User: What surface does this nanobody cover on its target, the small subunit of a Fusobacteriaceae glycerol dehydratase reactivation factor?

Target: MDNRPNITLFCSDNIDREYINEILWGIEEEEIPYLLKIVPSKEVVKENYVSGTLEIGIGVLENGDALLTTRKYDKEYIQKANIFVEKNKLRDLGSNGARLVKGLPLR

Starting nanobody: QVQLVESGGGLVQAGGSLRLSCAASGLTFSDGASGWFRQAPGKEREFVAAISVTGRTKYADSVKGRFTISRDNSKNTQYLQMNSLKPEDTAVYYCAANEEGRYNPNGEFDYWGQGTQVTVSS

The two are predicted to dock like this:
Amino acid sequence: MDNRPNITLFCSDNIDREYINEILWGIEEEEIPYLLKIVPSKEVVKENYVSGTLEIGIGVLENGDALLTTRKYDKEYIQKANIFVEKNKLRDLGSNGARLVKGLPLR
Amino acid sequence: QVQLVESGGGLVQAGGSLRLSCAASGLTFSDGASGWFRQAPGKEREFVAAISVTGRTKYADSVKGRFTISRDNSKNTQYLQMNSLKPEDTAVYYCAANEEGRYNPNGEFDYWGQGTQVTVSS
Repeated sequence: MDNRPNITLFCSDNIDREYINEILWGIEEEEIPYLLKIVPSKEVVKENYVSGTLEIGIGVLENGDALLTTRKYDKEYIQKANIFVEKNKLRDLGSNGARLVKGLPLR
Repeated sequence: QVQLVESGGGLVQAGGSLRLSCAASGLTFSDGASGWFRQAPGKEREFVAAISVTGRTKYADSVKGRFTISRDNSKNTQYLQMNSLKPEDTAVYYCAANEEGRYNPNGEFDYWGQGTQVTVSS
């Protein structure tokens, strides 16, 4: 409970961490706790990064798609950006994850 | 098992410099967030400096411009370079770190060292 992050990120293990730094910076700028887990690609599924008490999560898939969602959202994701070809959207995707935690308007 | 061991403390004249070192075993600094805290006698432990998971640095206002946090990944060691030291900097300095991938902006860290004493004489 005390060390529980507000945002959980699962990143496929074929992705170098440097490609998601803009996402992480977006969260850090909003000063929200997170936990990044590097996992096998097959484990990057919504049921894992927004399960149980994990309300807000980001999955970075093997193909580079970063998916922001919440546990209760009825579709696969609220926002998507590909880490290789949509780099200019990554900061906002991370920031929006943090803004969901804060209850602030999304960008 | 994670261990953080501080070194480099000691007695120094006001205006002088010290470099603190923190060697880690059981975790890797380059993969996570880490920082430095200090506690003077009779006071609460306070934040000094941190490096985030992405490598961004943050400093307490009282040390900005005088202290620099850094890492040497080849030695798995974090540093605090302290310049222009003042008697008010006298404290036990603690190294702190999170497990890999964890970021906590509010000074919550998973692991703590035993501390090293810094004494700044006038």

Reply: It covers a helix bearing the target's L24, W25 and E28, the following loop, and a strand running from Y34 to L36. CDR2 faces mainly the helix, and CDR3 lies along the strand. Numbering is sequential along each chain, with no antibody scheme. All structures and binding effects here are computed, and only experiments could confirm them.

User: Mutations are in the nanobody, and the residues they contact are the target's. The parent sequence is the best design so far. What does V53->W do in CDR2, where valine rests against Y34 and its backbone hydrogen-bonds to R17?

Reply: The mutant scores far below the parent sequence and has no reliable docked position. Tryptophan is probably too bulky here.

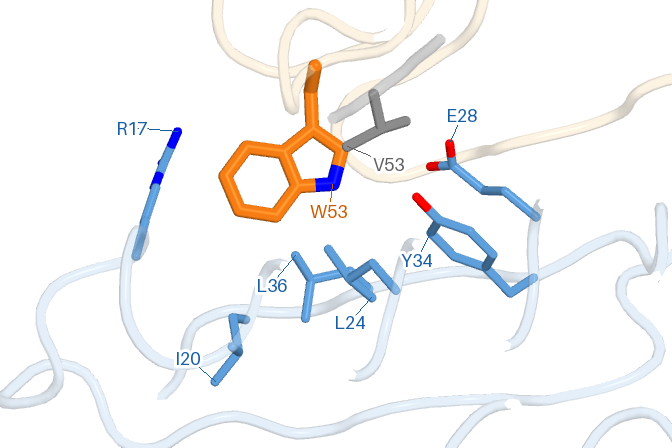
V53->W near R17, L24 and Y34, with the old side chain gray, the new one orange and target residues blue. Dashes in these pictures mark polar contacts in a single prediction; the text counts only contacts that most of the models share.

User: In CDR3, Y103 contacts E28, I32 and Y34, pairing backbones with Y34. What about Y103->P?

Reply: It is predicted to diminish binding sharply, leaving no dependable pose. Proline lacks a backbone NH, which likely disrupts the pairing.

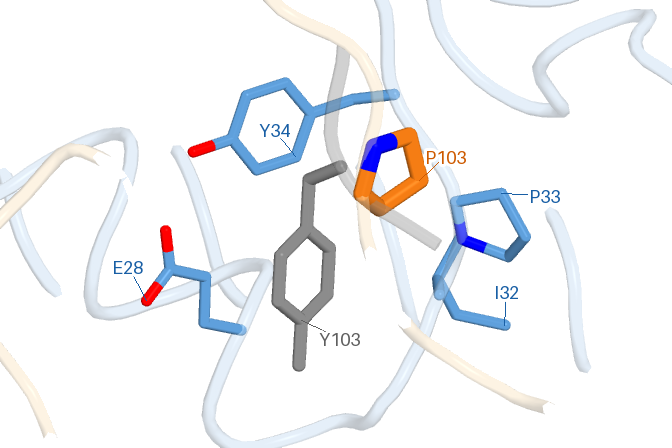
Y103->P overlaid on the parent's pose, near E28, I32 and Y34.

User: And V53->F + G101->Y + R102->I? V53 meets Y34 and R17, G101 pairs backbones with L36, and R102 hydrogen-bonds to N3's backbone.

Reply: This scores far below the parent sequence. Both rings reach R17 and L36, and I102 meets L35, but the nanobody's S52 and T54 each lose a hydrogen bond to E28. The added bulk may pull CDR2 out of place.

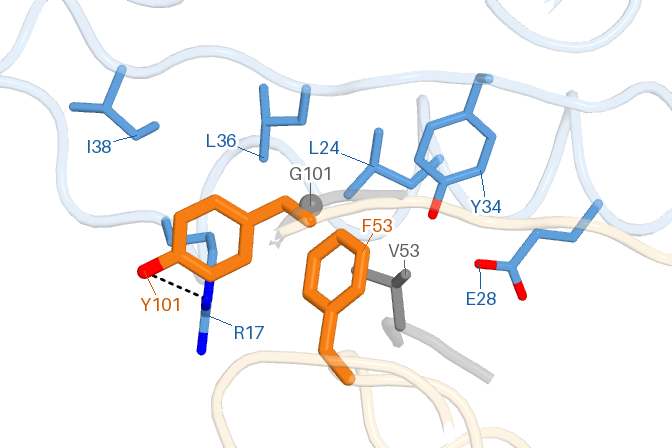
V53->F and G101->Y among R17, Y34 and L36.

User: T54 sits against L24, W25 and E28, hydrogen-bonding to the last two. How does T54->L fare?

Reply: Predicted binding diminishes. Leucine adds contact with N21 but makes none of those hydrogen bonds, suggesting that a hydroxyl suits this spot better than extra hydrocarbon.

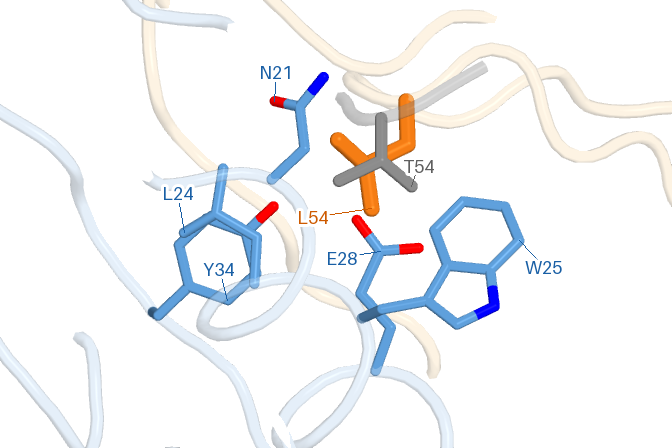
T54->L beside N21, L24, W25 and E28.

User: What about R56->H, where arginine lies against W25 and E29?

Reply: It scores above the parent sequence and is carried forward. Histidine keeps only the W25 contact. A compact ring may suit that aromatic surface, though the contacts alone don't explain the gain.

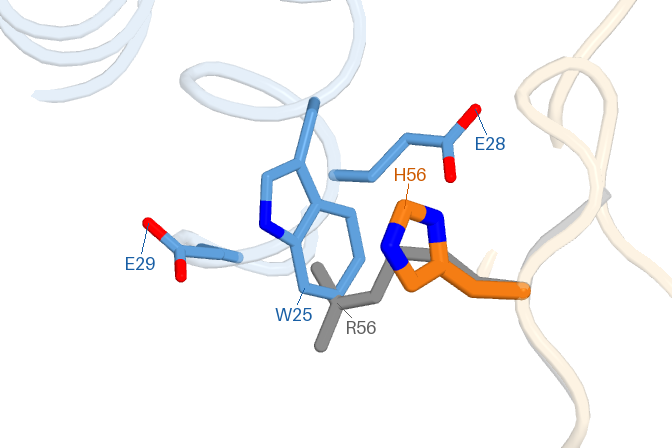
R56->H near W25, E28 and E29.

User: How about Y103->R, replacing the ring against E28, I32 and Y34?

Reply: The mutant scores far lower, with no trustworthy pose. Despite the nearby acid, a long, flexible chain may fill this site less well than a ring.

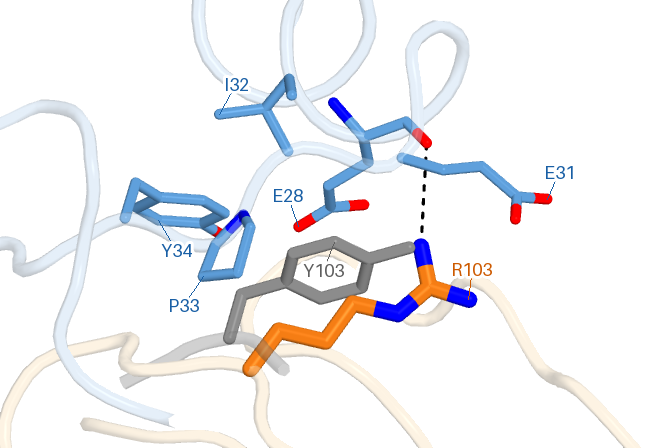
Y103->R near E28, E31, I32 and Y34.

User: Consider V53->I + T54->S + Y103->H. V53 touches Y34, T54 hydrogen-bonds to E28, and Y103 spans E28, I32 and Y34.

Reply: Together they are predicted to boost binding, giving a new parent sequence. I53 still touches Y34, S54 keeps the E28 bonds, and H103 retains E28 contact and Y34 pairing while giving up I32. These conservative swaps may refine the fit, but none can be credited alone.

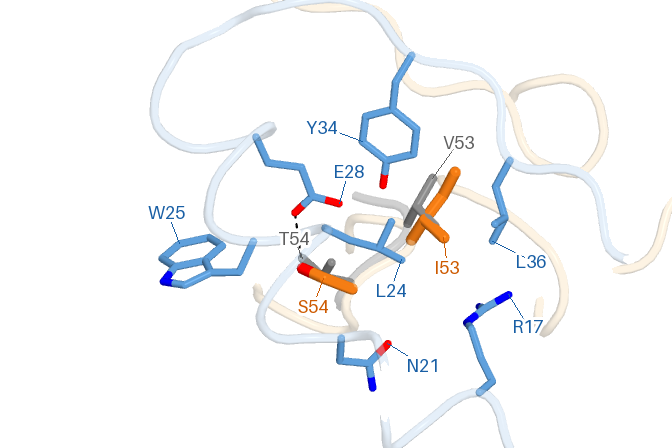
T54->S and V53->I near L24, W25, E28 and Y34.

User: What of H56->R + G101->D + H103->Y? H56 touches W25, while G101 and H103 pair with L36 and Y34.

Reply: Modelled binding diminishes greatly. D101 forms a salt bridge with R17 and Y103 broadens its contacts, but R56 approaches the target's like-charged R91, and the nanobody's S54 slips off N21 and W25. Repulsion or crowding could be responsible.

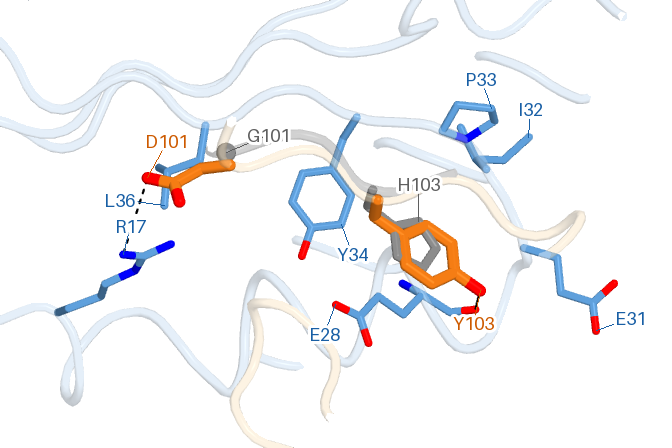
H103->Y and G101->D near R17, E28, Y34 and L36.

User: And S54->V + E100->L + H103->V? S54 hydrogen-bonds to E28, E100 grazes L35, and H103 contacts E28 and Y34.

Reply: This scores far below the parent sequence and yields no convincing complex. Removing both the hydroxyl and the ring beside E28 is a plausible cause.

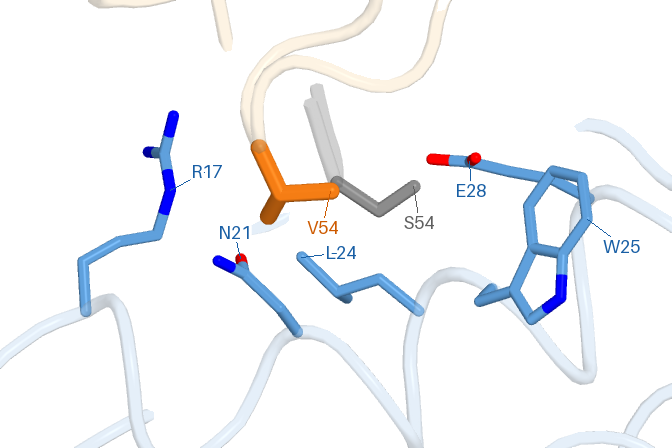
S54->V overlaid on the parent's pose, near L24, W25 and E28.

User: What happens with S54->R + G101->I + P105->H? S54 lies on the helix, G101 pairs with L36, and P105 rests on E31 and P33.

Reply: A steep drop in binding is predicted, and placement becomes uncertain. All three side chains grow, so crowding is possible, but their effects can't be separated.

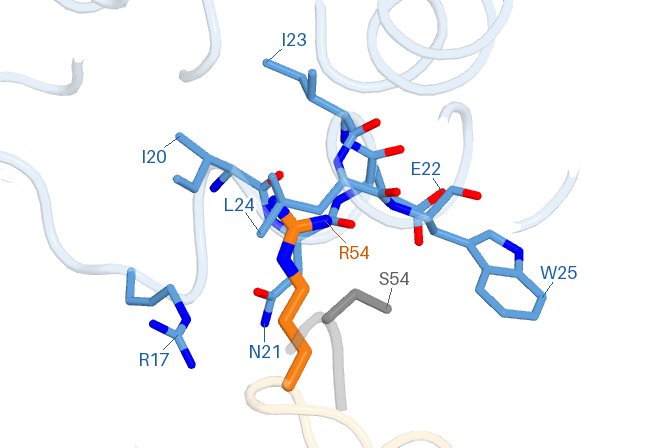
S54->R overlaid on the parent's pose, near N21, L24 and W25.

User: What about P105->Y alone, at that contact with E31 and P33?

Reply: It scores below the parent sequence. Tyrosine only brushes E31, so its large ring may be hard to accommodate in this loop.

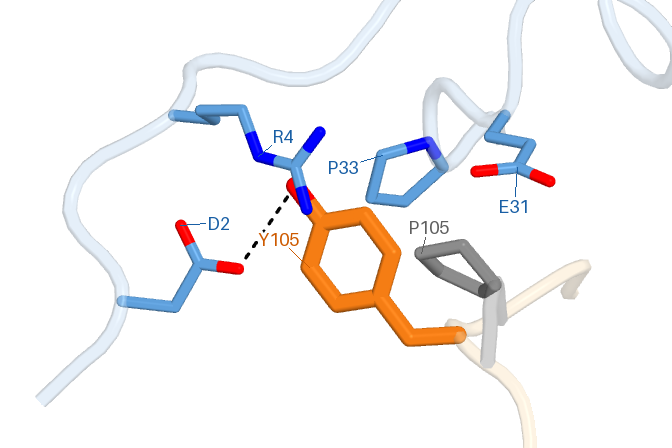
P105->Y near E31 and P33.

User: Next is S52->G + R102->L + P105->I. S52 hydrogen-bonds to E28, R102 now skims Y34 and L35, and P105 meets E31 and P33.

Reply: This mutant scores above the parent sequence and replaces it. G52 and L102 touch the target only lightly, and I105 makes no lasting contact. However, the nanobody's I53 gains a backbone hydrogen bond to E28, and H56 reaches E28 and E29. CDR2 may settle better against the helix, though no single mutation is isolated.

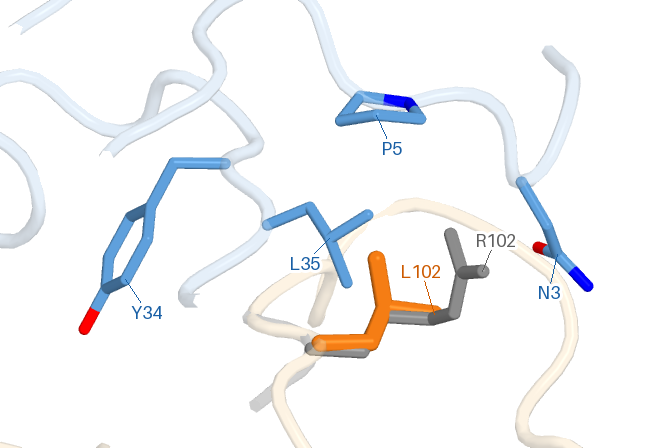
R102->L near N3, P5, Y34 and L35.

User: G107 just grazes M1 and N3. What does G107->Y do?

Reply: It is predicted to diminish binding, although tyrosine settles against N3 and P33. The contacts don't explain the loss; perhaps the loop needs glycine's flexibility.

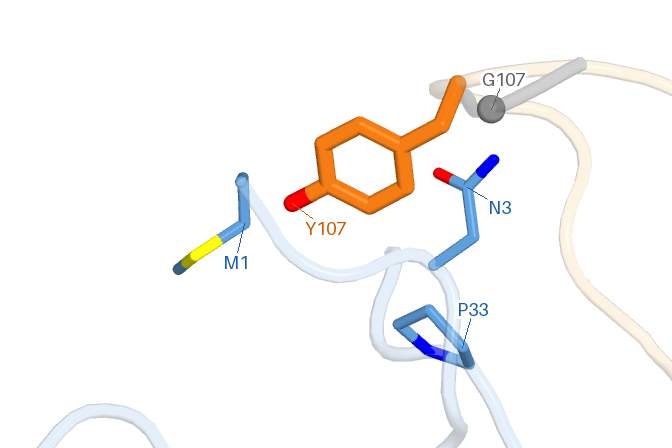
G107->Y near M1, N3 and P33.

User: And D31->W + K58->N + H103->S? D31 in CDR1 forms a salt bridge with R17, K58 forms one with E31, and H103 contacts E28 and Y34.

Reply: The combination scores far lower. W31 lies against R17, L36 and I38, and S103 hydrogen-bonds to E28 and keeps the Y34 pairing, but N58 scarcely reaches E31. Losing both salt bridges and the ring probably outweighs the new contacts.

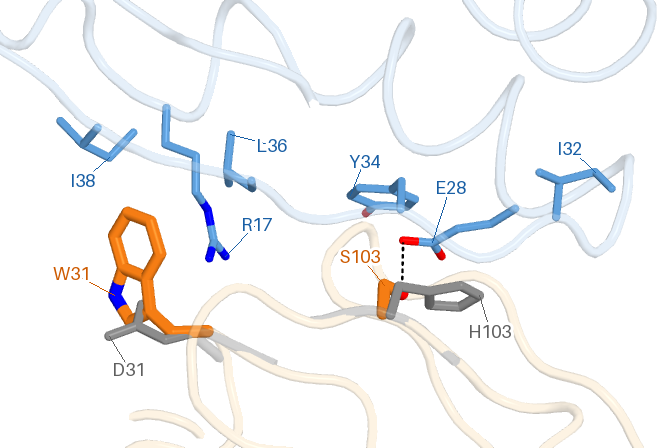
H103->S and D31->W near R17, E28, Y34 and L36.

User: How does G52->N + L102->V + G107->F fare? The old residues lightly touch E28, the strand and the N-terminus, respectively.

Reply: Binding is expected to diminish sharply. N52 hydrogen-bonds to E28, V102 skims the strand, and F107 finds no steady partner. The nanobody shifts, its H56 leaving E28 and E29 and its S30 losing a backbone bond to R17. Replacing the glycines may disturb the loops' fit.

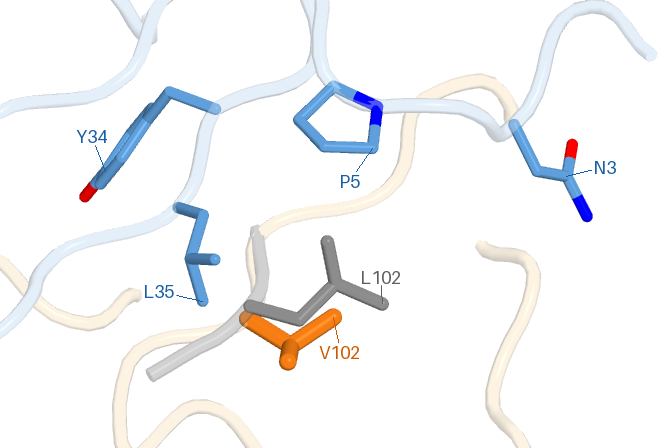
L102->V near P5, Y34 and L35.

User: What about G101->A, at the backbone pairing with L36?

Reply: It scores far below the parent sequence even though the pairing survives. The contacts show no cause, but every mutant replacing this glycine fares poorly, suggesting tight space or a backbone shape that favors glycine.

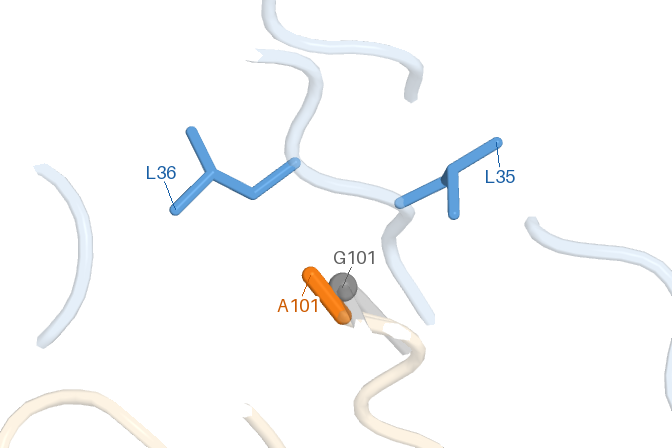
G101->A beside L35 and L36.

User: And G52->I + I53->V + G107->L? G52 grazes E28, I53 nestles against R17, L24 and Y34, and G107 brushes M1 and N3.

Reply: The mutant scores far lower and has no credible pose. Branched side chains may not fit in place of the glycines, though shortening I53 could also contribute.

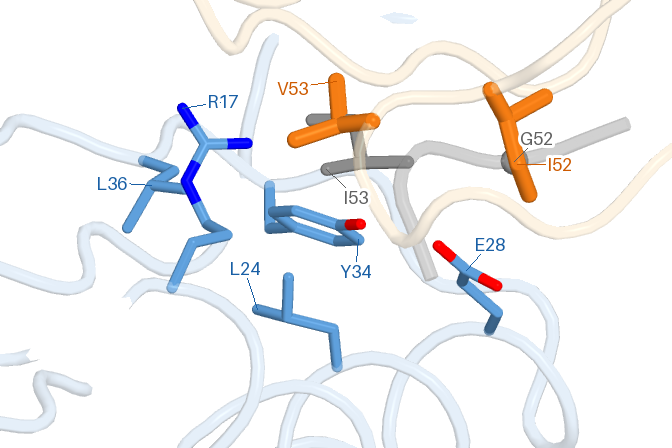
I53->V and G52->I near R17, L24, E28 and Y34.

User: Which design comes out best?

Reply: The one carrying S52->G + V53->I + T54->S + R56->H + R102->L + Y103->H + P105->I. It scores far above the start, with a confidently predicted interface.

Final nanobody: QVQLVESGGGLVQAGGSLRLSCAASGLTFSDGASGWFRQAPGKEREFVAAIGISGHTKYADSVKGRFTISRDNSKNTQYLQMNSLKPEDTAVYYCAANEEGLHNINGEFDYWGQGTQVTVSS

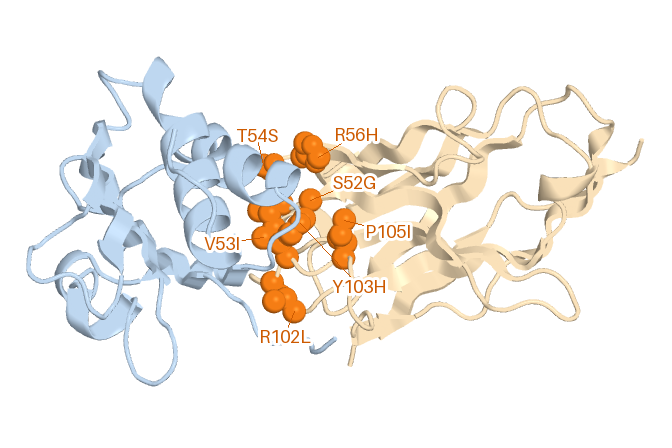
The final complex, with the target pale blue, the nanobody pale orange and side chains that differ from the start as orange spheres.

User: What does this target want from a binder?

Reply: Against the helix, the predictions favor a compact CDR2: a medium aliphatic side chain at 53 for the target's L24 and Y34, a small hydroxyl at 54 for E28, and histidine at 56 against W25. Along the strand, they favor backbone pairing through glycine at 101 and a ring at 103, histidine in the best design. The nanobody's D31 and K58 supply opposite charges for the target's R17 and E31, though neither is tested alone.

They favor keeping glycine at 107 and, less certainly, at 52. They disfavor tryptophan at 53, leucine at 54, proline or arginine at 103, tyrosine at 105, and even alanine at 101. Extra contacts from bulky side chains repeatedly fail to improve predicted binding.